Designing a minibinder against a thioredoxin-dependent peroxiredoxin

The most distinctive residue of this site is a cysteine, the one that peroxiredoxins use to reduce peroxides. It sits near the start of a helix, and the surrounding surface is made largely of loops and strands rich in lysine and arginine.

The target sequence is: MKIDIGSKIKDIALVTTDKKTKLSQYLDKNLILYFYPRDLTPGCTTESNEFNDNLKKIKKLGWNVVGVSRDNLKSHQKFIDKYSFKFPLISDENEKVCKIFDVIKEKSLYGRKYMGIDRSTFLINQKLKILHLWRNVKVKGHVDEVIKTIKEVG

The starting binder, 77 residues long, is: QKKYITEKEFLKIKEAIMEIARESGFDEESLKMLESFMEQMYEAYKDDEDVDLEEFEEEMEDLLEFFIEEMRKRKKQ

Structure prediction before any mutation:
Amino acid sequence: MKIDIGSKIKDIALVTTDKKTKLSQYLDKNLILYFYPRDLTPGCTTESNEFNDNLKKIKKLGWNVVGVSRDNLKSHQKFIDKYSFKFPLISDENEKVCKIFDVIKEKSLYGRKYMGIDRSTFLINQKLKILHLWRNVKVKGHVDEVIKTIKEVG
Amino acid sequence: QKKYITEKEFLKIKEAIMEIARESGFDEESLKMLESFMEQMYEAYKDDEDVDLEEFEEEMEDLLEFFIEEMRKRKKQ
């Protein structure tokens, strides 16, 4: 199924750093769900720190933040501890969540092909409906754009 | 505005990526190959005024992801 604005998704079983087991357990508010390639890399660290620095504002606007990568829980806990993130991370080692959101894309590096995570962000309401999405995300300015958008769709 | 990727910036990025690779279980040969490719990328870009730091970081991260995917393919064989 192609995920786009207006898509309604089914609840998803999760492996998380805060012991939640389903996506719906984050939907006491609307949800910012962002996908990033790898814990502790420079770009992923910048993006996650920017969400963390703005977390109080985001929560005041009625939104939770949750990040997703293919790293295991041990890696996620190290990432959280190093930067003191106040939001949880989803461990998607089997790519189940990534495939539902269609964020695994063929990439090319010096003529060699590989499959990797396309940096993406989804705005999901409390009824599991996609309100907005970004694909092919560049980190610079992205979190500010997300905050601007949640003020509008609210 | 910054014109060149500095050696200090490169070494900081390289150290972060190498640490992740070691914790991901890369063998010594793979670590040496990854480091060599990163150094070659820096040599290609260090005199280039038009490469911004975010773009360079993304290419270095892409290199790491390529190596991780190659390791995953080998384990399945």
């Amino acid at each position: 199924m192609k995920i786009d604005i207006g898509s309604k998704i089914k609840d998803i079983a999760l492996v998380t750093t805060d012991k939640k087991t389903k996506l719906s357990q984050y939907l006491d508010k609307n949800l910012i769900l962002y996908f990033y390639p790898r814990d502790l890399t420079p770009g992923c660290t910048t993006e996650s720190n920017e969400f963390n620095d703005n977390l109080k504002k985001i929560k005041k606007l009625g939104w939770n933040v949750v990040g997703v990568s293919r790293d295991n829980l041990k890696s996620h806990q190290k990432f959280i501890d190093k930067y003191s993130f106040k939001f949880p991370l989803i461990s998607d080692e089997n790519e189940k969540v990534c495939k539902i959101f269609d964020v695994i894309k063929e990439k090319s590096l010096y003529g060699r092909k590989y499959m990797g995570i396309d940096r993406s962000t989804f705005l999901i309401n409390q009824k599991l409906k996609i309100l907005h999405l970004w694909r092919n995300v560049k980190v610079k300015g992205h979190v500010d754009e997300v905050i601007k958008t949640i003020k509008e769709v609210g | 505005q910054k014109k060149y990727i500095t050696e200090k910036e490169f070494l900081k990025i390289k150290e972060a990526i190498m640490e992740i690779a070691r914790e991901s279980g890369f063998d010594e040969e793979s670590l040496k190959m990854l480091e060599s490719f990163m150094e070659q990328m820096y040599e290609a870009y260090k005199d280039d005024e038009d490469v911004d730091l975010e773009e360079f970081e993304e290419e270095m991260e892409d290199l790491l992801e390529f190596f991780i995917e190659e390791m995953r393919k080998r384990k399945k064989q």

Helix 3 of the binder makes most of the initial contacts, lying across the target near that cysteine, Cys44, with helices 1 and 2 adding others. All structures and changes in binding here come from computation, not measurement. Each round makes one or more replacements in the parent, meaning the best binder so far.

Round 1. Lys76 to Gln changes a residue near the end of binder helix 3 that has no steady contact with the target. The predicted verdict on this variant is that the change is inconsequential. Gln76 makes no lasting contact either, so this charge probably lies too far from the interface to matter. The starting design remains the parent.

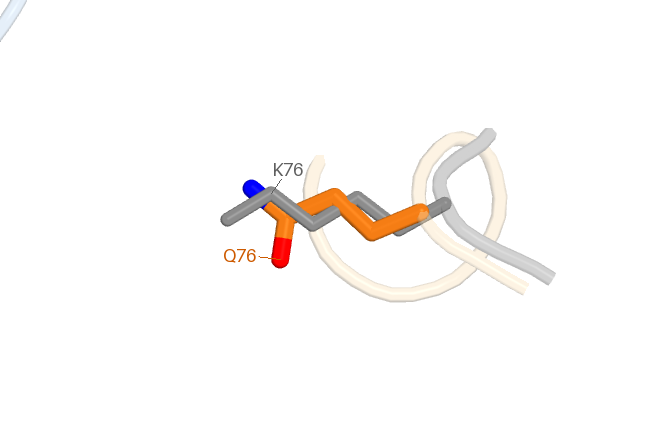
Lys76 to Gln, with the old side chain gray and the new one orange; target residues, blue in the close-ups, are too distant to be drawn here. These views use one predicted model apiece and draw its polar contacts as dashes; only those that persist from model to model count as bonds in the text.

Round 2. Glu19 to Asp and Glu23 to Ala come together in helix 1, where both glutamates form salt bridges with target Lys78. Predicted binding after these replacements is about the same. Neither new residue keeps hold of the target. The pairing with Lys78 therefore seems dispensable, as salt bridges often are when water competes for the charges. The parent is unchanged.

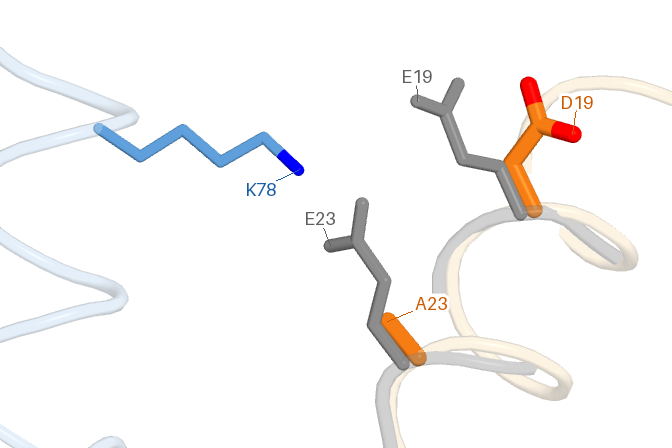
Glu19 to Asp and Glu23 to Ala, shown with target Lys78.

Round 3. Asp62 to Met replaces a helix 3 residue that hydrogen bonds to target Tyr114. By the model's reckoning, this variant is a stronger binder than the parent. Met62 rests against target Leu109 and Tyr114. Nearby, binder Phe37 gains contact with target Arg112, binder Tyr45 with target Tyr110, and binder Glu59 with target Leu109. A flexible, nonpolar side chain probably suits this hydrophobic patch better than a carboxylate, which is costly to strip of water. The variant becomes the parent.

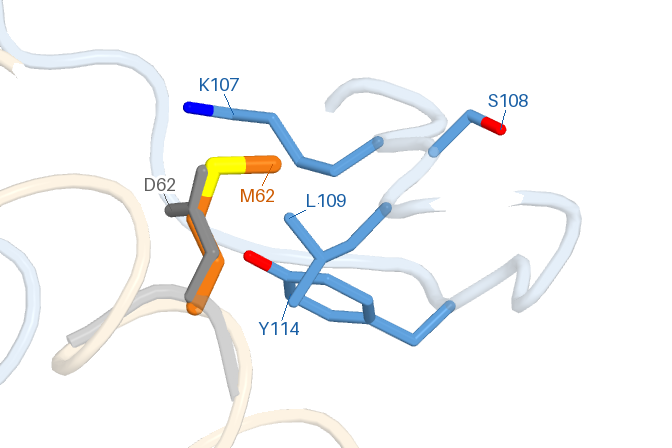
Asp62 to Met, shown with target Lys107, Ser108, Leu109 and Tyr114.

Round 4. Glu57 to Lys reverses a charge on helix 3, where the glutamate lies against target Pro42. Placed in the parent, it leaves modelled binding roughly where it was. Lys57 still touches Pro42 and adds a hydrogen bond to target Thr46, while binder Glu54 loses its hydrogen bonds to the target backbone. The gains and losses may cancel, and either side chain offers methylene groups to the proline ring. The replacement is not kept.

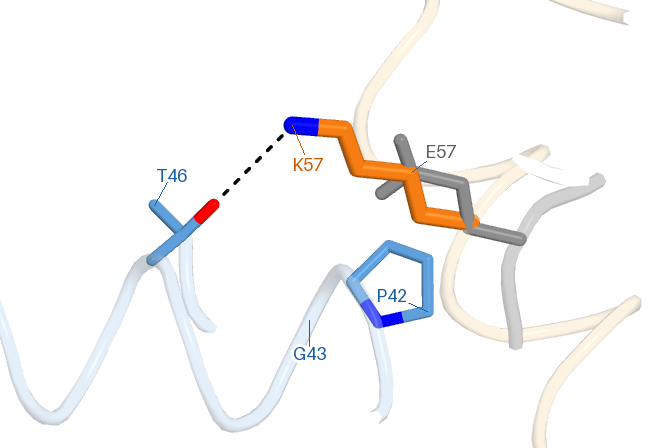
Glu57 to Lys, shown with target Pro42, Gly43 and Thr46.

Round 5. Consider Glu59 to Tyr, at a helix 3 position that touches target Leu109 and hydrogen bonds to target Tyr110. Relative to the parent, the predicted affinity is sharply lowered. The variant has no reliable bound arrangement, so its contacts cannot be read. Losing the hydrogen bond acceptor that Glu59 offers, or crowding the spot with a ring, could be responsible. Glu59 stays.

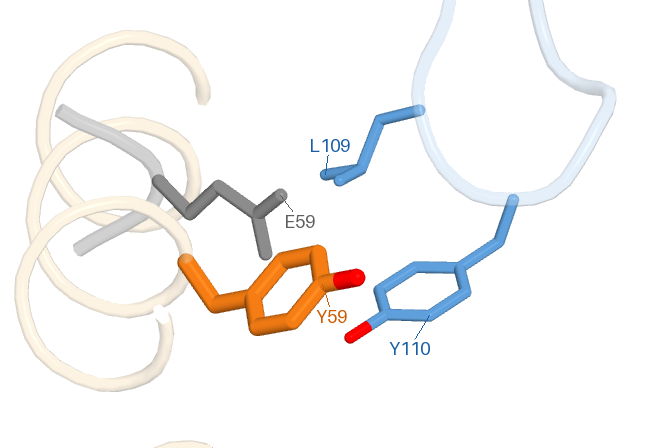
Glu59 to Tyr, shown with target Leu109 and Tyr110.

Round 6. Phe37 to Met, in helix 2, accompanies Glu59 to Met. Phe37 leans on target Arg112, and Glu59 meets target Leu109 and Tyr110. The likely effect, as computed, is that binding gets much weaker. Again the binder cannot be placed with any certainty. The replacements cannot be separated, but both variants lacking Glu59 fare badly, which points more to its carboxylate than to crowding alone. Neither is adopted.

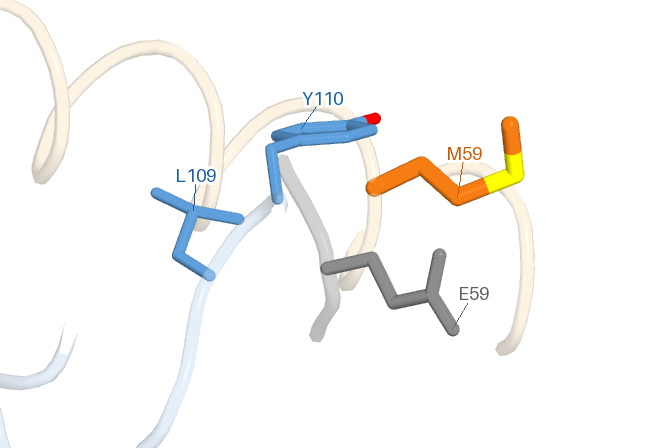
Glu59 to Met, shown with target Leu109 and Tyr110.

Round 7. Glu54 to Lys alters a helix 3 residue that hydrogen bonds to the backbone of target Val139 and Lys140 and lies along the latter. The computed verdict is strongly detrimental. No trustworthy complex emerges. Lysine cannot accept backbone hydrogen bonds as glutamate can, and it brings positive charge toward target Lys138 and Lys140, so repulsion is a plausible cause. The parent keeps Glu54.

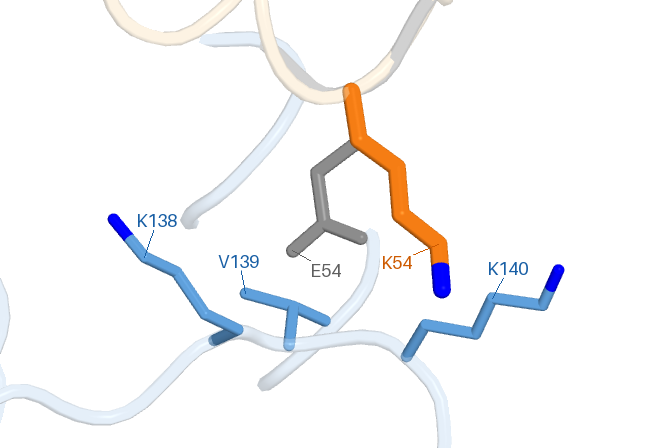
Glu54 to Lys, with the variant laid onto the parent's pose, shown with target Lys138, Val139 and Lys140.

Round 8. Glu69 to Arg changes a helix 3 residue that rests on target Tyr114. Binding after this replacement is predicted to be far weaker. The model finds no convincing way to dock the variant. Target Arg70 is close by, having paired with Glu69 in the starting design, and an arginine facing it may be repelled. The replacement is discarded.

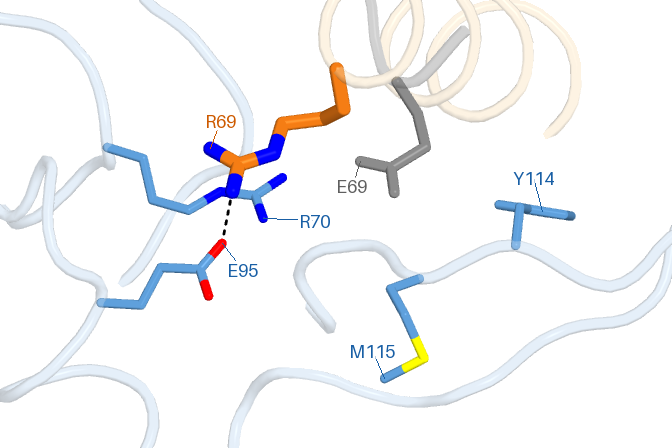
Glu69 to Arg, shown with target Arg70, Glu95, Tyr114 and Met115.

Round 9. Glu23 to Asp is combined with Met62 to Asp. Glu23 pairs with target Lys78, while Met62 covers target Leu109 and Tyr114. The model judges this variant a weaker binder than the parent. Asp23 preserves the salt bridge. Asp62 recovers the hydrogen bond to Tyr114 but gives up the nonpolar contacts, and binder Glu59 loses its hold on target Leu109 and Tyr110. Since round 3 tested position 62 alone, that reversal is the likelier cause. The parent stands.

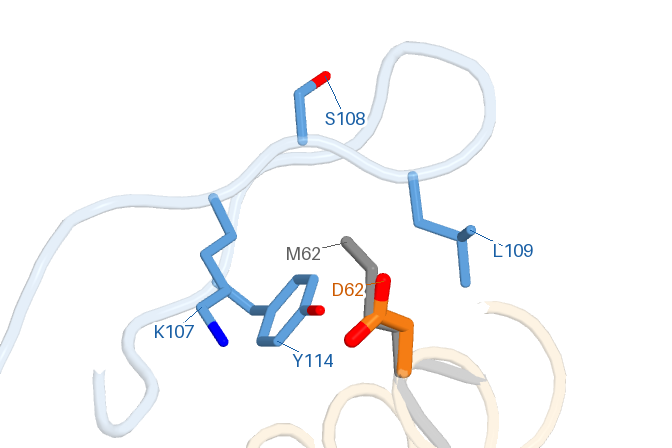
Met62 to Asp, shown with target Lys107, Ser108, Leu109 and Tyr114.

Round 10. Glu65 to Asp and Glu69 to Asn shorten neighboring side chains on helix 3. Both glutamates touch target Tyr114, and Glu65 also forms salt bridges with target Arg38 and Arg70. Placed in the parent, the pair shifts predicted binding very unfavorably. The binder's position becomes uncertain. Shorter side chains may fail to reach the arginines and the tyrosine ring, though neither replacement can be blamed individually. Both are dropped.

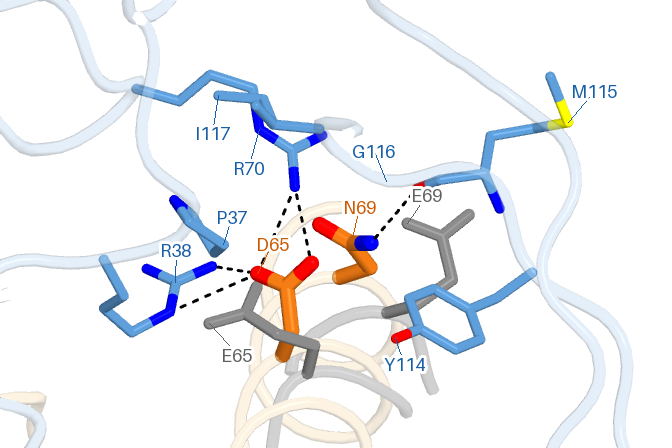
Glu65 to Asp and Glu69 to Asn, shown with target residues including Arg38, Arg70, Tyr114 and Met115.

Round 11. Consider Ile20 to Val with Phe66 to Leu. Ile20, in helix 1, contacts target Arg38, Leu40 and Thr41, and Phe66, in helix 3, contacts target Arg112 and Tyr114. Relative to the parent, the modelled affinity is raised. Val20 retains Arg38 and Leu40, Leu66 adds Leu109 to its partners, and binder Ala16 now meets target Pro42. Smaller hydrophobic side chains may let the helices settle more snugly, but the credit belongs to the pair. Both are carried forward.

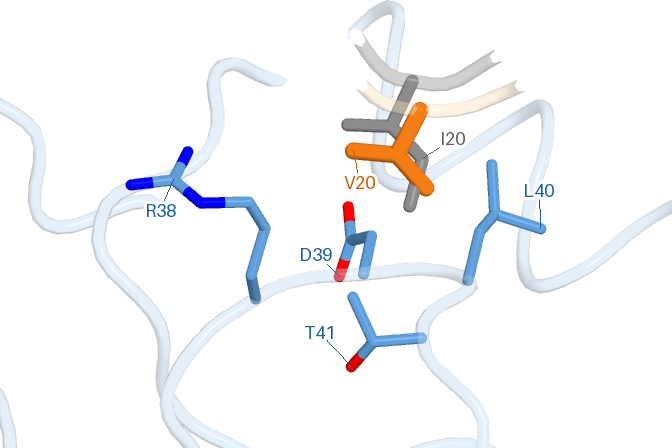
Ile20 to Val, shown with target Arg38, Asp39, Leu40 and Thr41.

Round 12. Glu54 to Met replaces the residue that touches target Lys138 and hydrogen bonds to the backbone of target Val139 and Lys140. The expected effect is that binding gets neither stronger nor weaker. Met54 lies against Lys140 without those hydrogen bonds, and binder Asp52 picks up a salt bridge to the same lysine. The hydrogen bonds thus seem replaceable, which makes the positive charge the better explanation for round 7. The parent is retained.

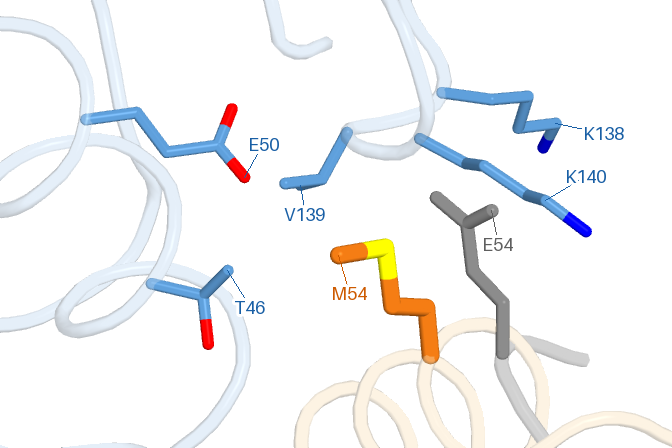
Glu54 to Met, shown with target Thr46, Glu50, Lys138, Val139 and Lys140.

Round 13. Glu69 to Tyr puts an aromatic ring where the glutamate touches target Tyr114. The predicted verdict is beneficial. Tyr69 keeps that contact and extends to target Met115, although binder Leu66 slips away from target Leu109. A broad, uncharged ring probably covers this stretch of strand well without the repulsion that arginine may have met. This variant is the new parent.

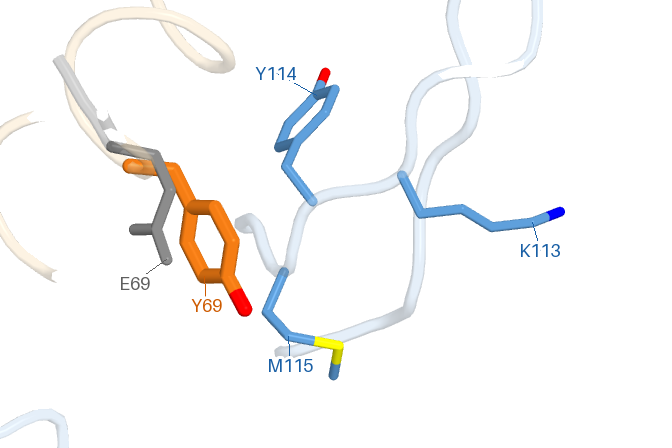
Glu69 to Tyr, shown with target Lys113, Tyr114 and Met115.

Round 14. Glu54 to Gln is paired with Tyr69 to Phe. Glu54 hydrogen bonds to the backbone of target Val139 and Lys140, and Tyr69 lies on target Tyr114 and Met115. Computed binding after these replacements is essentially the same. Both new residues reproduce the old contacts. Unless opposing effects cancel, position 54 does not need a negative charge, and position 69 depends on its ring more than its hydroxyl. The parent does not change.

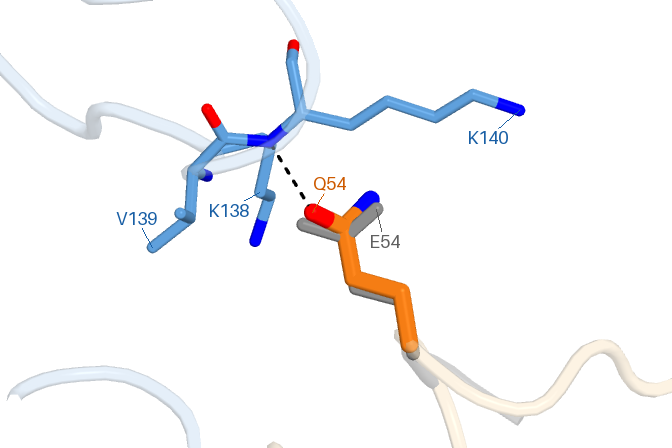
Glu54 to Gln, shown with target Lys138, Val139 and Lys140.

Round 15. Glu23 to Trp and Glu65 to Tyr exchange acids for aromatics. Glu23 pairs with target Lys78, while Glu65 pairs with target Arg38 and Arg70 and touches Pro37 and Tyr114. By the model's reckoning, the variant binds more weakly than the parent. Trp23 spreads over target Leu40, Ser75 and Lys78, and Tyr65 hydrogen bonds to target Thr41. However, the salt bridges at both positions disappear, as does the one between binder Glu61 and target Arg119. Position 23 gave up its charge harmlessly in round 2, so leaving the arginines unpaired is the likelier problem, though tryptophan's bulk is not excluded. Neither replacement is kept.

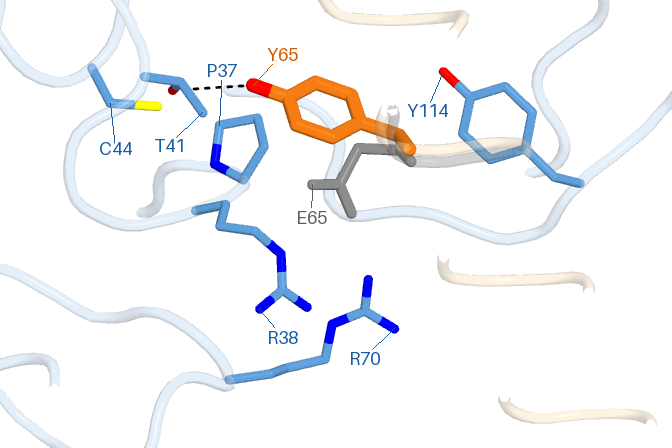
Glu65 to Tyr, shown with target Pro37, Arg38, Thr41, Cys44, Arg70 and Tyr114.

Round 16. Met33 to Glu adds a charge to helix 2, at a position with no persistent target contact. In the parent, it leaves predicted binding about where it was. Glu33 also stays clear of the target, which probably explains the result. Binder Phe37 gains contact with target Tyr110 and binder Glu70 pairs with target Arg112, to no evident benefit. Met33 stays.

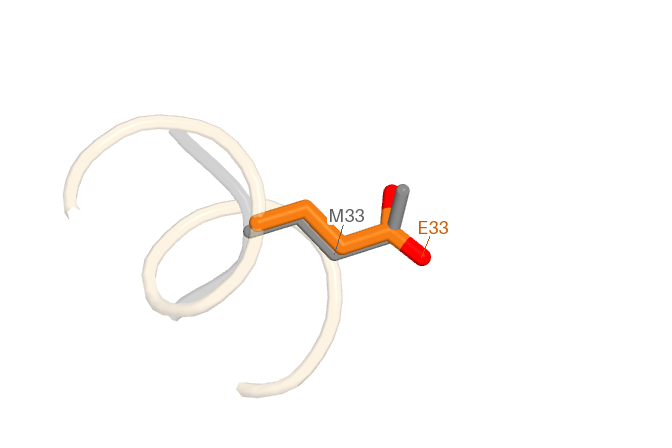
Met33 to Glu, with no target residue near enough to be drawn.

Round 17. Consider Lys76 to Gln again, now in the current parent, where the lysine still has no steady partner on the target. The computed affinity is neither appreciably raised nor lowered. Gln76 likewise remains out of contact, in agreement with round 1. The parent is kept.

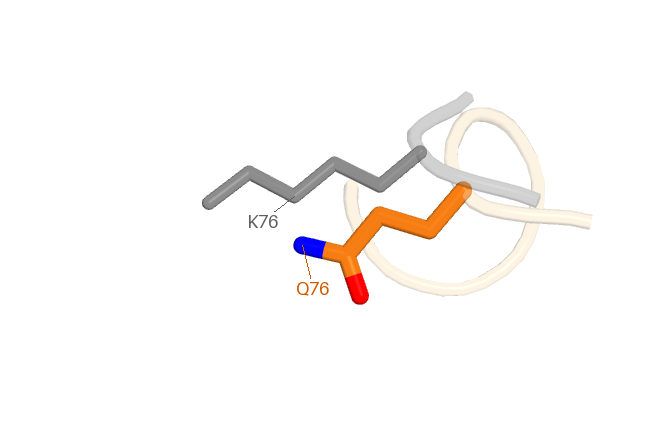
Lys76 to Gln, with no target residue within drawing range.

The best design overall is the parent from round 13, carrying Ile20 to Val, Asp62 to Met, Phe66 to Leu and Glu69 to Tyr. It is predicted to bind far better than the starting design, and its interface is modelled with confidence.

Its sequence is: QKKYITEKEFLKIKEAIMEVARESGFDEESLKMLESFMEQMYEAYKDDEDVDLEEFEEEMEMLLELFIYEMRKRKKQ

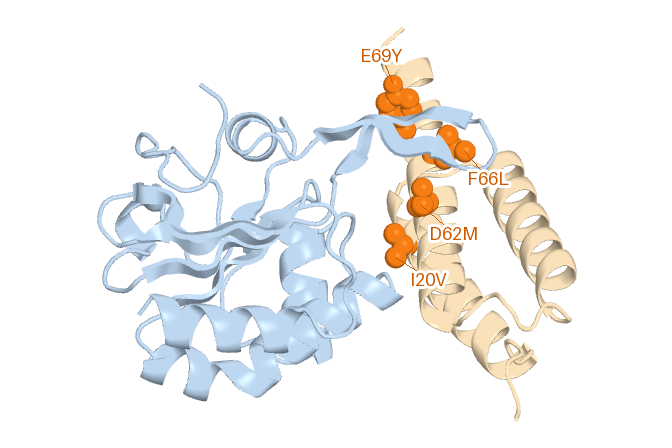
The final complex, with the target pale blue, the binder pale orange and the side chains that differ from the start as orange spheres.

The predictions favor a binder whose helix 3 presents a nonpolar face to target Leu109, Arg112, Tyr114 and Met115. That means methionine at binder position 62, leucines at 63 and 66, and an aromatic ring at 69, either tyrosine or apparently phenylalanine. On helix 1, Ile13, Ala16 and Val20 cover the target between Arg38 and Pro42, though Val20 and Leu66 are supported only as a pair.

Beside that face, the predictions favor glutamates: binder Glu59 for target Tyr110, and binder Glu65 for target Arg38 and Arg70. Binder Glu61, which reaches target Arg119 and the Gly43 backbone, looks useful but is never tested directly. Position 54 accepts glutamate, glutamine or methionine, and positions 19, 33, 57 and 76 tolerate the changes tried. The things to avoid are positive charge at 54 or 69, aspartate at 62, and loss of the glutamate at 59 or, on less direct evidence, at 65.